The surface this binder covers is one face of a short helix, together with a neighbouring strand and the loops beside them. It belongs to a Mu-like prophage FluMu N-terminal domain-containing protein from Pseudomonadota. The binder, a 92-residue minibinder, meets it with its third and fourth helices.

Target sequence: MIIVTNASDNDIRRAAVTFKPGENKFKTGELSDGKRAQISAHPKLKVVVVEDRPIETKAQPKAQEKKS

Starting design: SFMMRRYKRQADELLKTFDGDISRSERKMVPFITSVARANGVPPEPNVQAVRDFAAILRAKAPRLSVAEMRQFSKDFLNGLIKQIMEDAANN

Predicted starting complex, target first:
Amino acid sequence: MIIVTNASDNDIRRAAVTFKPGENKFKTGELSDGKRAQISAHPKLKVVVVEDRPIETKAQPKAQEKKS
Amino acid sequence: SFMMRRYKRQADELLKTFDGDISRSERKMVPFITSVARANGVPPEPNVQAVRDFAAILRAKAPRLSVAEMRQFSKDFLNGLIKQIMEDAANN
């Protein structure tokens, strides 16, 4: 699982992804190494890679509600 | 745009000489990305930092990758970064 934290108060678009303020969760395979480098390089975005546990639906930024 | 194709071709030329030396490749990528950003009125700093972060990721994975795999990952990265720069330019 990859957690991208947007430290600003505004949506940030980077690496063809829109990040809402706060934590945005992704499956490890959803963000390539190149995209992760683009994202971590943004001064308001921080990327943390955590161990994947059971394969669940990804936690999505706008899915405060997992999107069904 | 015509310029995106040209930048991608330039990235391919840069990577033709990649032989597994990640630091040397990084030193070539930095001025290239700086030039692309400046030519398009986009701040180079976050894009240069992306090059440095990519190089760090590649170093961490290098023991498990062939040179050909590293070259392909670098090509995909540079193409994506060029796209980011061009999108930023269009949104200003």

All structures and binding effects here are computed, so experiments might show something different. Each round edits the running best, which at first is the starting design.

## Round 1: F77K

Binder Phe77, in helix 4, packs against target Gly34 and Ala37. The predicted effect of F77K is strongly affinity-reducing. The variant has no reliable docked position, and the edit is dropped. Glycine and alanine leave a flat patch that an aromatic ring can cover, whereas lysine probably brings a charge there with nothing to offset it.

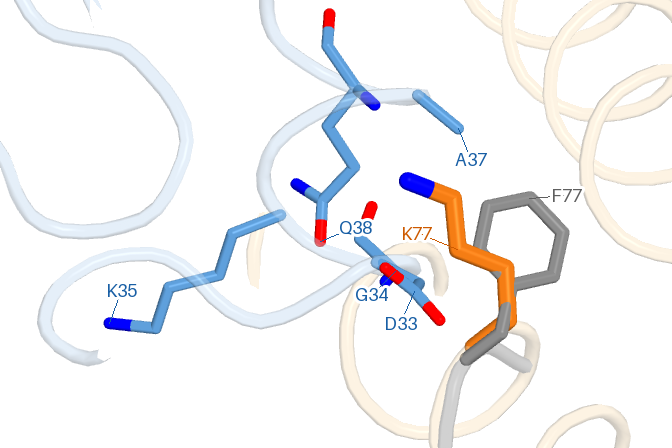
F77K overlaid on the earlier pose near target Gly34 and Ala37, with the old side chain gray, the new one orange and target residues blue. Only one of the repeated predictions is pictured each time, with dashes for its possible hydrogen bonds; the text goes by what most predictions agree on, which may be fewer bonds.

## Round 2: P46E

Binder Pro46, in helix 3, only grazes target Arg14 and Ala41. P46E leaves the design a weaker predicted binder. Its placement is uncertain, and proline stays. Glutamate might be expected to pair with the nearby arginine, but without a dependable structure the contacts cannot explain the loss.

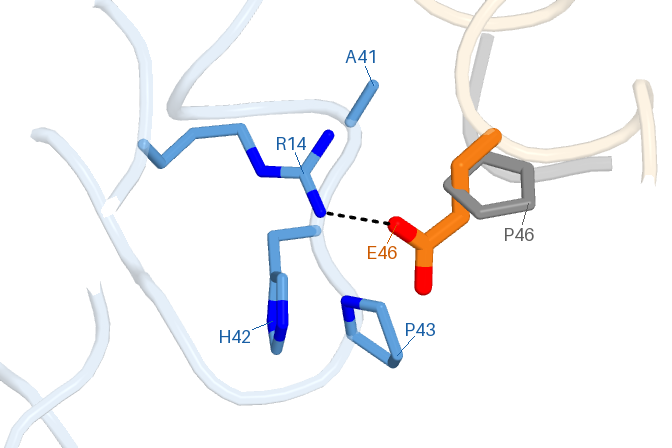
P46E with target Arg14, Ala41, His42 and Pro43.

## Round 3: I57M

Binder Ile57, in helix 3, rests on target Asp33 and Ala37. Against the target, I57M makes for a worse binder in the prediction. Methionine keeps these contacts and also reaches target Arg36, so touching more is not enough. The compact, branched isoleucine may fit better than a flexible chain, and it is retained.

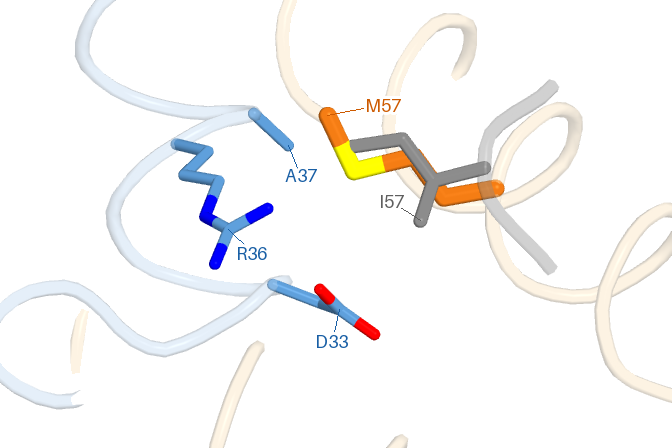
I57M with target Asp33, Arg36 and Ala37.

## Round 4: E87K

Binder Glu87, in helix 4, lies at the edge of the interface and brushes target Arg13. As modelled, variant E87K behaves as a severely compromised binder. It finds no settled position and is discarded. Reversing the charge probably turns attraction to Arg13 into repulsion, which can matter even where side chains scarcely meet.

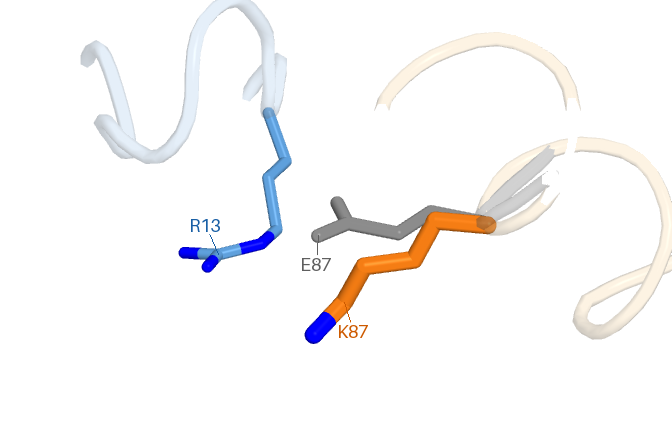
E87K overlaid on the earlier pose beside target Arg13.

## Round 5: A50F

Binder Ala50, in helix 3, lightly touches target Arg14, Ala37, Gln38 and Ala41. Comparing predicted binding for A50F and the running best gives a large advantage to the running best. The variant cannot be placed with confidence. Alanine's light contacts seem to reflect a tight space, where a phenyl ring would push the two proteins apart.

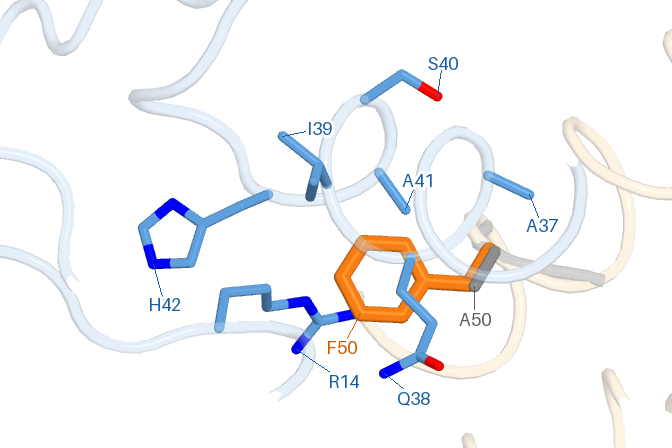
A50F overlaid on the earlier pose among target Arg14, Ala37, Gln38 and Ala41.

## Round 6: Q84N

Binder Gln84, in helix 4, packs against target Arg14 and hydrogen-bonds to the backbone of target Ala15. The computed binding verdict on Q84N is much worsened. No dependable complex emerges, and glutamine stays. Asparagine has the same amide on a chain one carbon shorter, so it probably cannot reach the backbone partner.

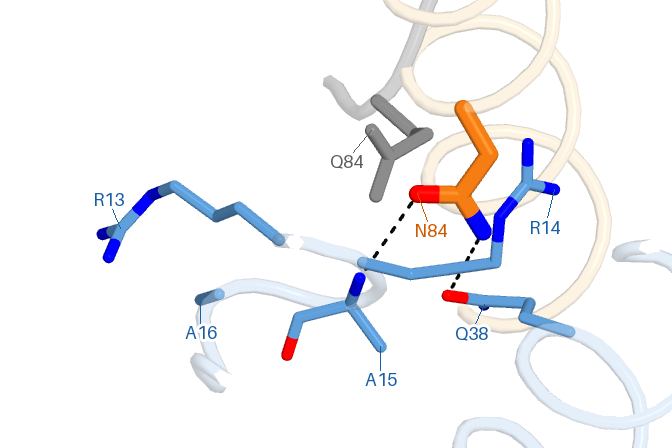
Q84N with target Arg13, Arg14, Ala15 and Gln38.

## Round 7: D53S

Binder Asp53, in helix 3, packs against target Ala37 and hydrogen-bonds to target Ser40. D53S is predicted to be affinity-reducing. Serine still touches Ala37, but the bond to Ser40 is gone, probably because the shorter side chain cannot span the gap. The edit is not kept.

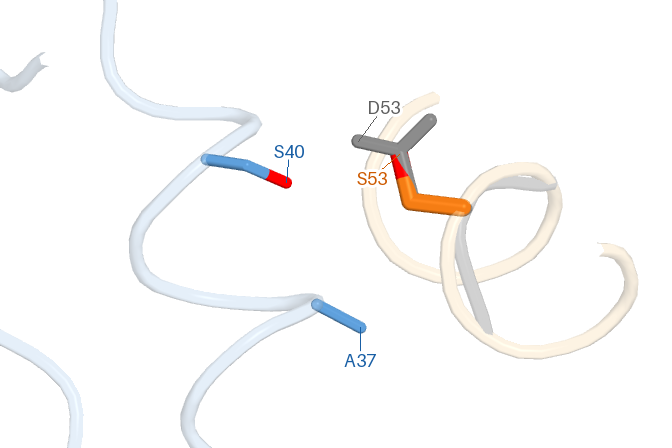
D53S with target Ala37 and Ser40, the old binder overlaid on the new pose.

## Round 8: D53N

The same binder Asp53, with its contacts to target Ala37 and Ser40, now becomes asparagine. D53N leaves the design a stronger predicted binder. Asn53 preserves the packing and the bond to Ser40, and adds a hydrogen bond to the backbone of Ala37.

Asparagine has about the same reach as aspartate, but its amide can donate a hydrogen bond to a backbone carbonyl, which a charged carboxylate cannot. That likely explains the gain, since serine also removes the charge yet fares worse. D53N joins the running best.

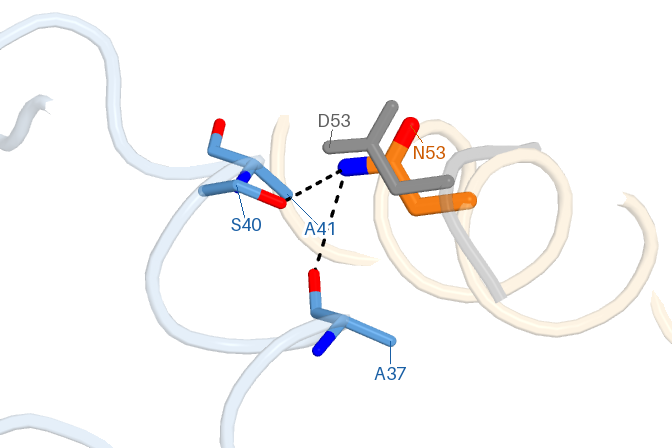
D53N with target Ala37, Ser40 and Ala41.

## Round 9: Q84I

Binder Gln84, which lies against target Arg14 and bonds to the Ala15 backbone, is changed to isoleucine. Q84I is expected to make for a far worse binder. The variant has no well-defined docked position and is set aside. Isoleucine offers a hydrophobic surface but no side-chain hydrogen bond, which suggests that packing alone is insufficient here.

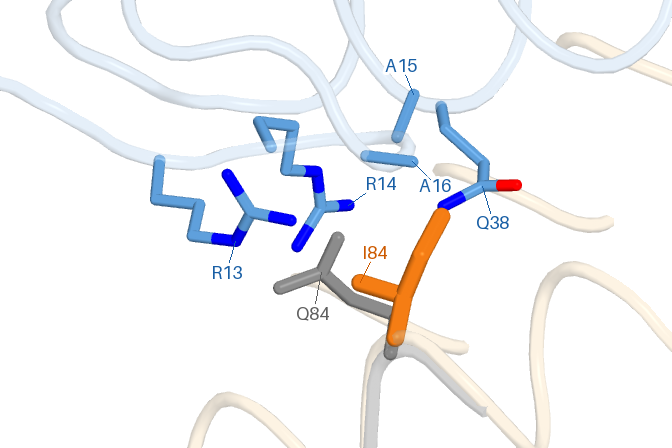
Q84I overlaid on the earlier pose near target Arg13, Arg14, Ala15 and Gln38.

## Round 10: M86F

Binder Met86, in helix 4, makes no consistent contact with the target. Variant M86F behaves in the model as a compromised binder. Phenylalanine makes no consistent contact either, although binder Asp88 gains a salt bridge to target Arg14. These contacts do not account for the decline, which may arise from packing within the binder. Methionine stays.

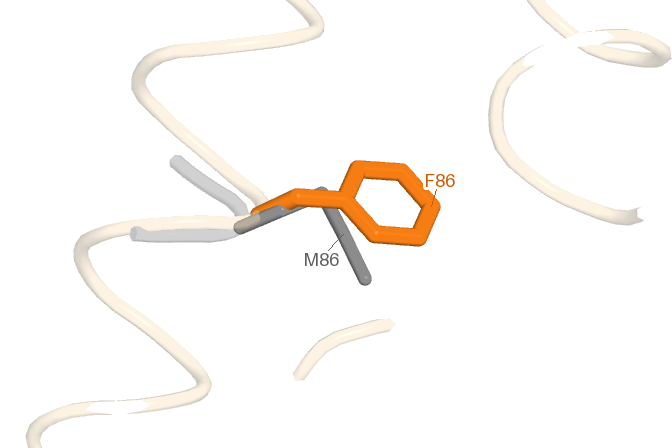
M86F, with no target residue close enough to be drawn.

## Round 11: P46E

This edit returns in a design that now carries Asn53, where the backbone of binder Pro46 hydrogen-bonds to target Arg14. In predicted binding, P46E versus the running best gives a large advantage to the variant. Glu46 forms a salt bridge with Arg14 and packs against target Ala41 and His42. Elsewhere, binder Gln84 gains a hydrogen bond to target Gln38.

The same edit lost ground in round 2, and the two backgrounds differ only at position 53. Asn53 may seat helix 3 so that glutamate can reach the arginine, so the value of an edit can depend on its neighbours. The running best now carries P46E+D53N.

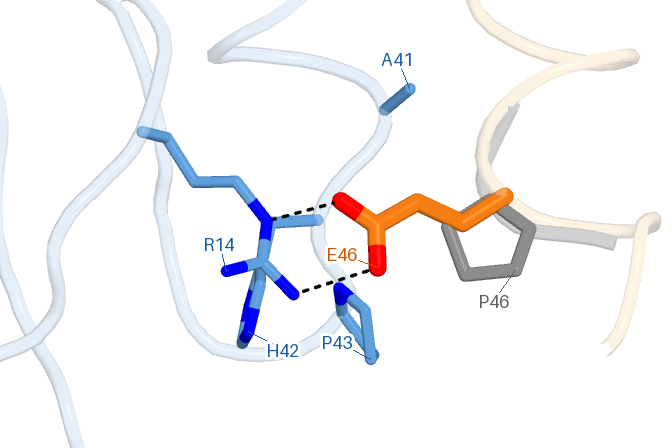
P46E with target Arg14, Ala41, His42 and Pro43.

## Round 12: F54Y

Binder Phe54, in helix 3, packs against target Gly34. The verdict on F54Y is that predicted binding holds about steady. Tyrosine only skims target Gly34 and Ala37, and its added hydroxyl finds no bonding partner on the target. The edit seems tolerated but offers no clear gain, so phenylalanine stays.

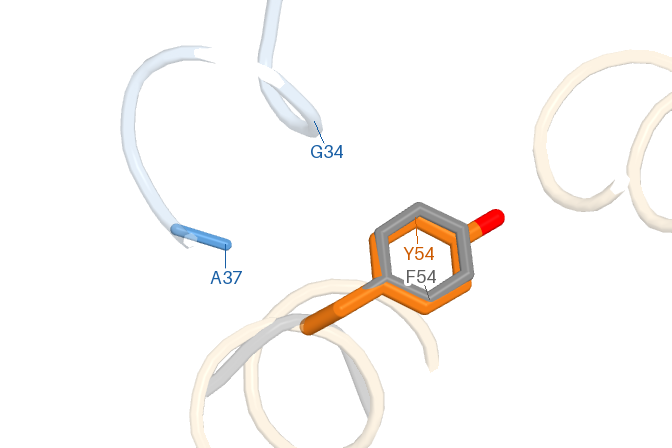
F54Y with target Gly34 and Ala37.

## Round 13: F54M

Binder Phe54, lying over target Gly34, is next replaced with methionine. The prediction for F54M is roughly affinity-neutral. Met54 just touches target Ala37, while binder Phe73 comes to pack on target Asp33 and Gly34, and binder Gln84 bonds to the backbone of target Arg13. These adjustments may compensate for the missing ring. The running best is unchanged.

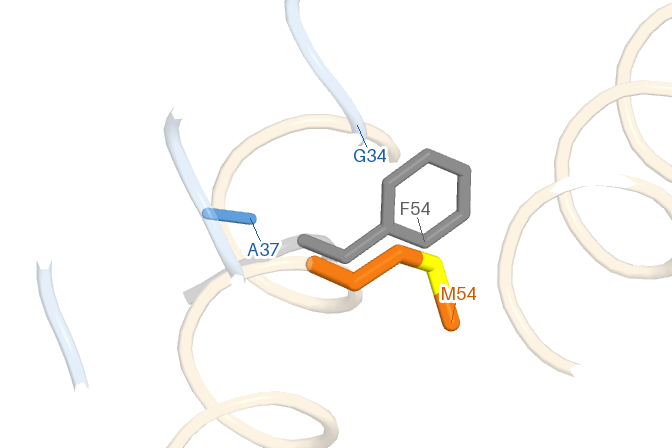
F54M with target Gly34 and Ala37.

## Round 14: A50I

In the running best, binder Ala50 packs against target Gln38. A50I leaves the design a much weaker binder in the model. No reliable arrangement of the complex is found, and alanine is retained. Isoleucine is smaller than the phenylalanine of round 5, but it branches close to the backbone and is probably still too bulky.

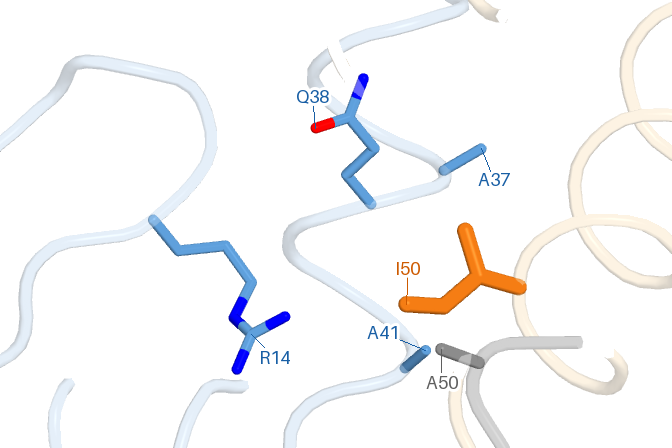
A50I with target Arg14, Ala37, Gln38 and Ala41.

## Round 15: E46T

Binder Glu46 pairs with target Arg14 and packs against target Ala41 and His42. Against the target, E46T makes for a worse predicted binder. Threonine keeps only the Ala41 contact. Binder Asn47 picks up a hydrogen bond to Arg14, but binder Asn53 loses its bond to the Ala37 backbone and binder Gln84 its bond to target Gln38. The salt bridge may therefore help to hold the wider interface in place, and glutamate stays.

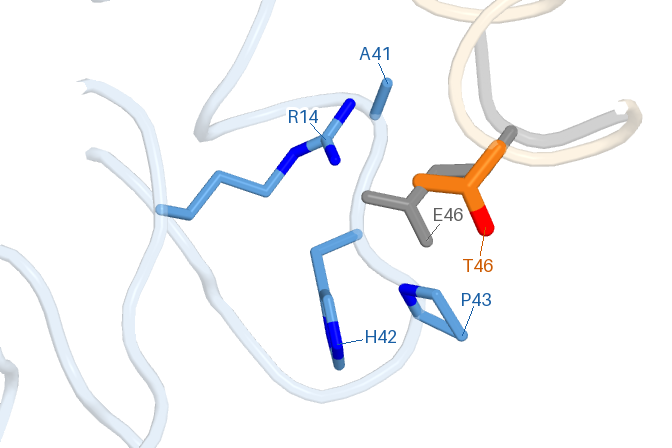
E46T with target Arg14, Ala41, His42 and Pro43.

## Round 16: E46Q

Binder Glu46, with its salt bridge to target Arg14 and its packing on target Ala41 and His42, now becomes glutamine. Variant E46Q is computed to behave as a compromised binder. Gln46 lies against target His42 and Pro43 and no longer engages Arg14. Because glutamine has nearly the same shape as glutamate, the comparison points to negative charge as the useful feature. The edit is dropped.

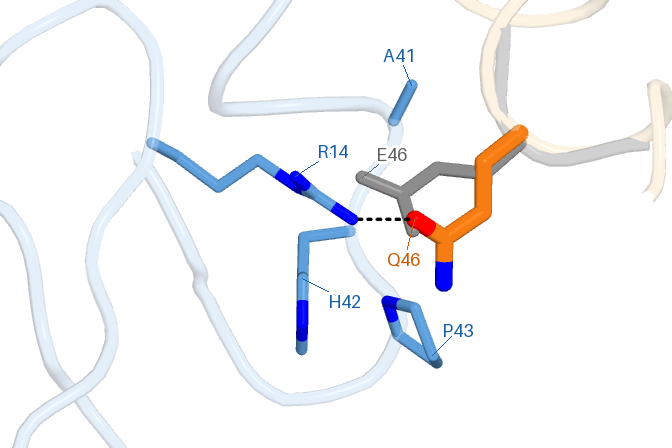
E46Q with target Arg14, Ala41, His42 and Pro43.

## Round 17: F54D

Binder Phe54, which covers target Gly34, is changed to aspartate. Between F54D and the running best, the predicted binding advantage goes to the running best. Asp54 packs on target Ala37 and binder Phe73 meets target Asp33, but the Gly34 contact at position 54 is lost. Methionine gives up that contact without penalty, so the likelier problem is a short, charged group on a largely nonpolar patch. Phenylalanine stays.

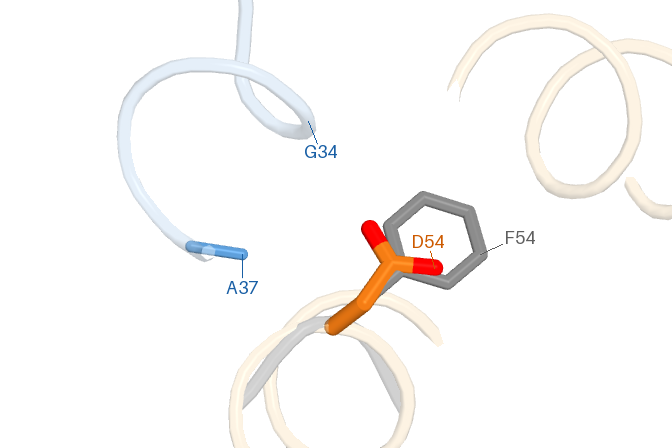
F54D with target Gly34 and Ala37.

## Round 18: Q84V

Binder Gln84 now packs against target Arg14 and hydrogen-bonds to both the Ala15 backbone and Gln38 of the target. The modelled binding verdict on Q84V is greatly worsened. The variant lacks a trustworthy docked position and is discarded. Together with the asparagine and isoleucine results, this suggests that the position needs both glutamine's length and its polar tip.

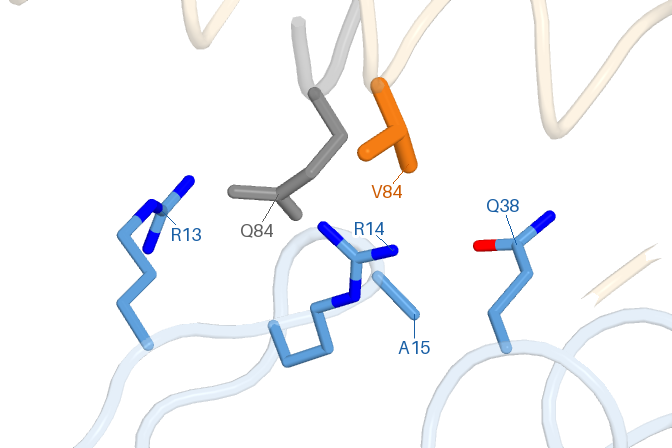
Q84V with target Arg13, Arg14, Ala15 and Gln38.

## What the target wants from a binder

The best design overall carries P46E+D53N. It is predicted to bind far better than the start, and its interface is modelled with confidence.

Final design: SFMMRRYKRQADELLKTFDGDISRSERKMVPFITSVARANGVPPEENVQAVRNFAAILRAKAPRLSVAEMRQFSKDFLNGLIKQIMEDAANN

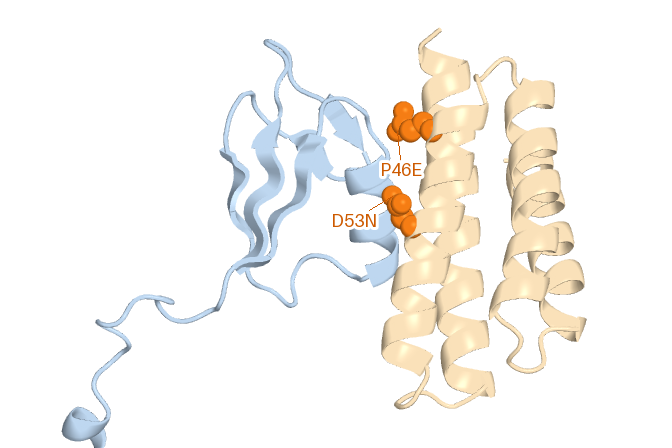
The final complex, with the target pale blue, the binder pale orange and the side chains that differ from the start as orange spheres.

The predictions favor acidic side chains facing the target's strand arginines. In the final model, binder Glu46 and Asp88 pair with target Arg14, and binder Glu87 with target Arg13. Glutamate at 46 helps in the presence of Asn53, having hurt alongside Asp53. On the target helix, binder Lys61 pairs with Asp33 and binder Gln49 and Leu81 add packing, though these positions, like 88, are not varied.

They also favor amides of the right length for reaching the target backbone: asparagine at binder position 53 for Ala37, and glutamine at 84 for Ala15. Over the target's Asp33, Gly34 and Ala37 they favor hydrophobic cover from binder Ile57 and Phe77, while position 54 accepts phenylalanine, tyrosine or methionine. Binder position 50 does best with its small alanine.

The changes the predictions warn against most strongly are bulk at binder position 50, lysine at 77 or 87, and a shorter or nonpolar side chain at 84. Smaller penalties follow serine at 53, aspartate at 54, methionine at 57, phenylalanine at 86 and, once the salt bridge is in place, loss of the charge at 46.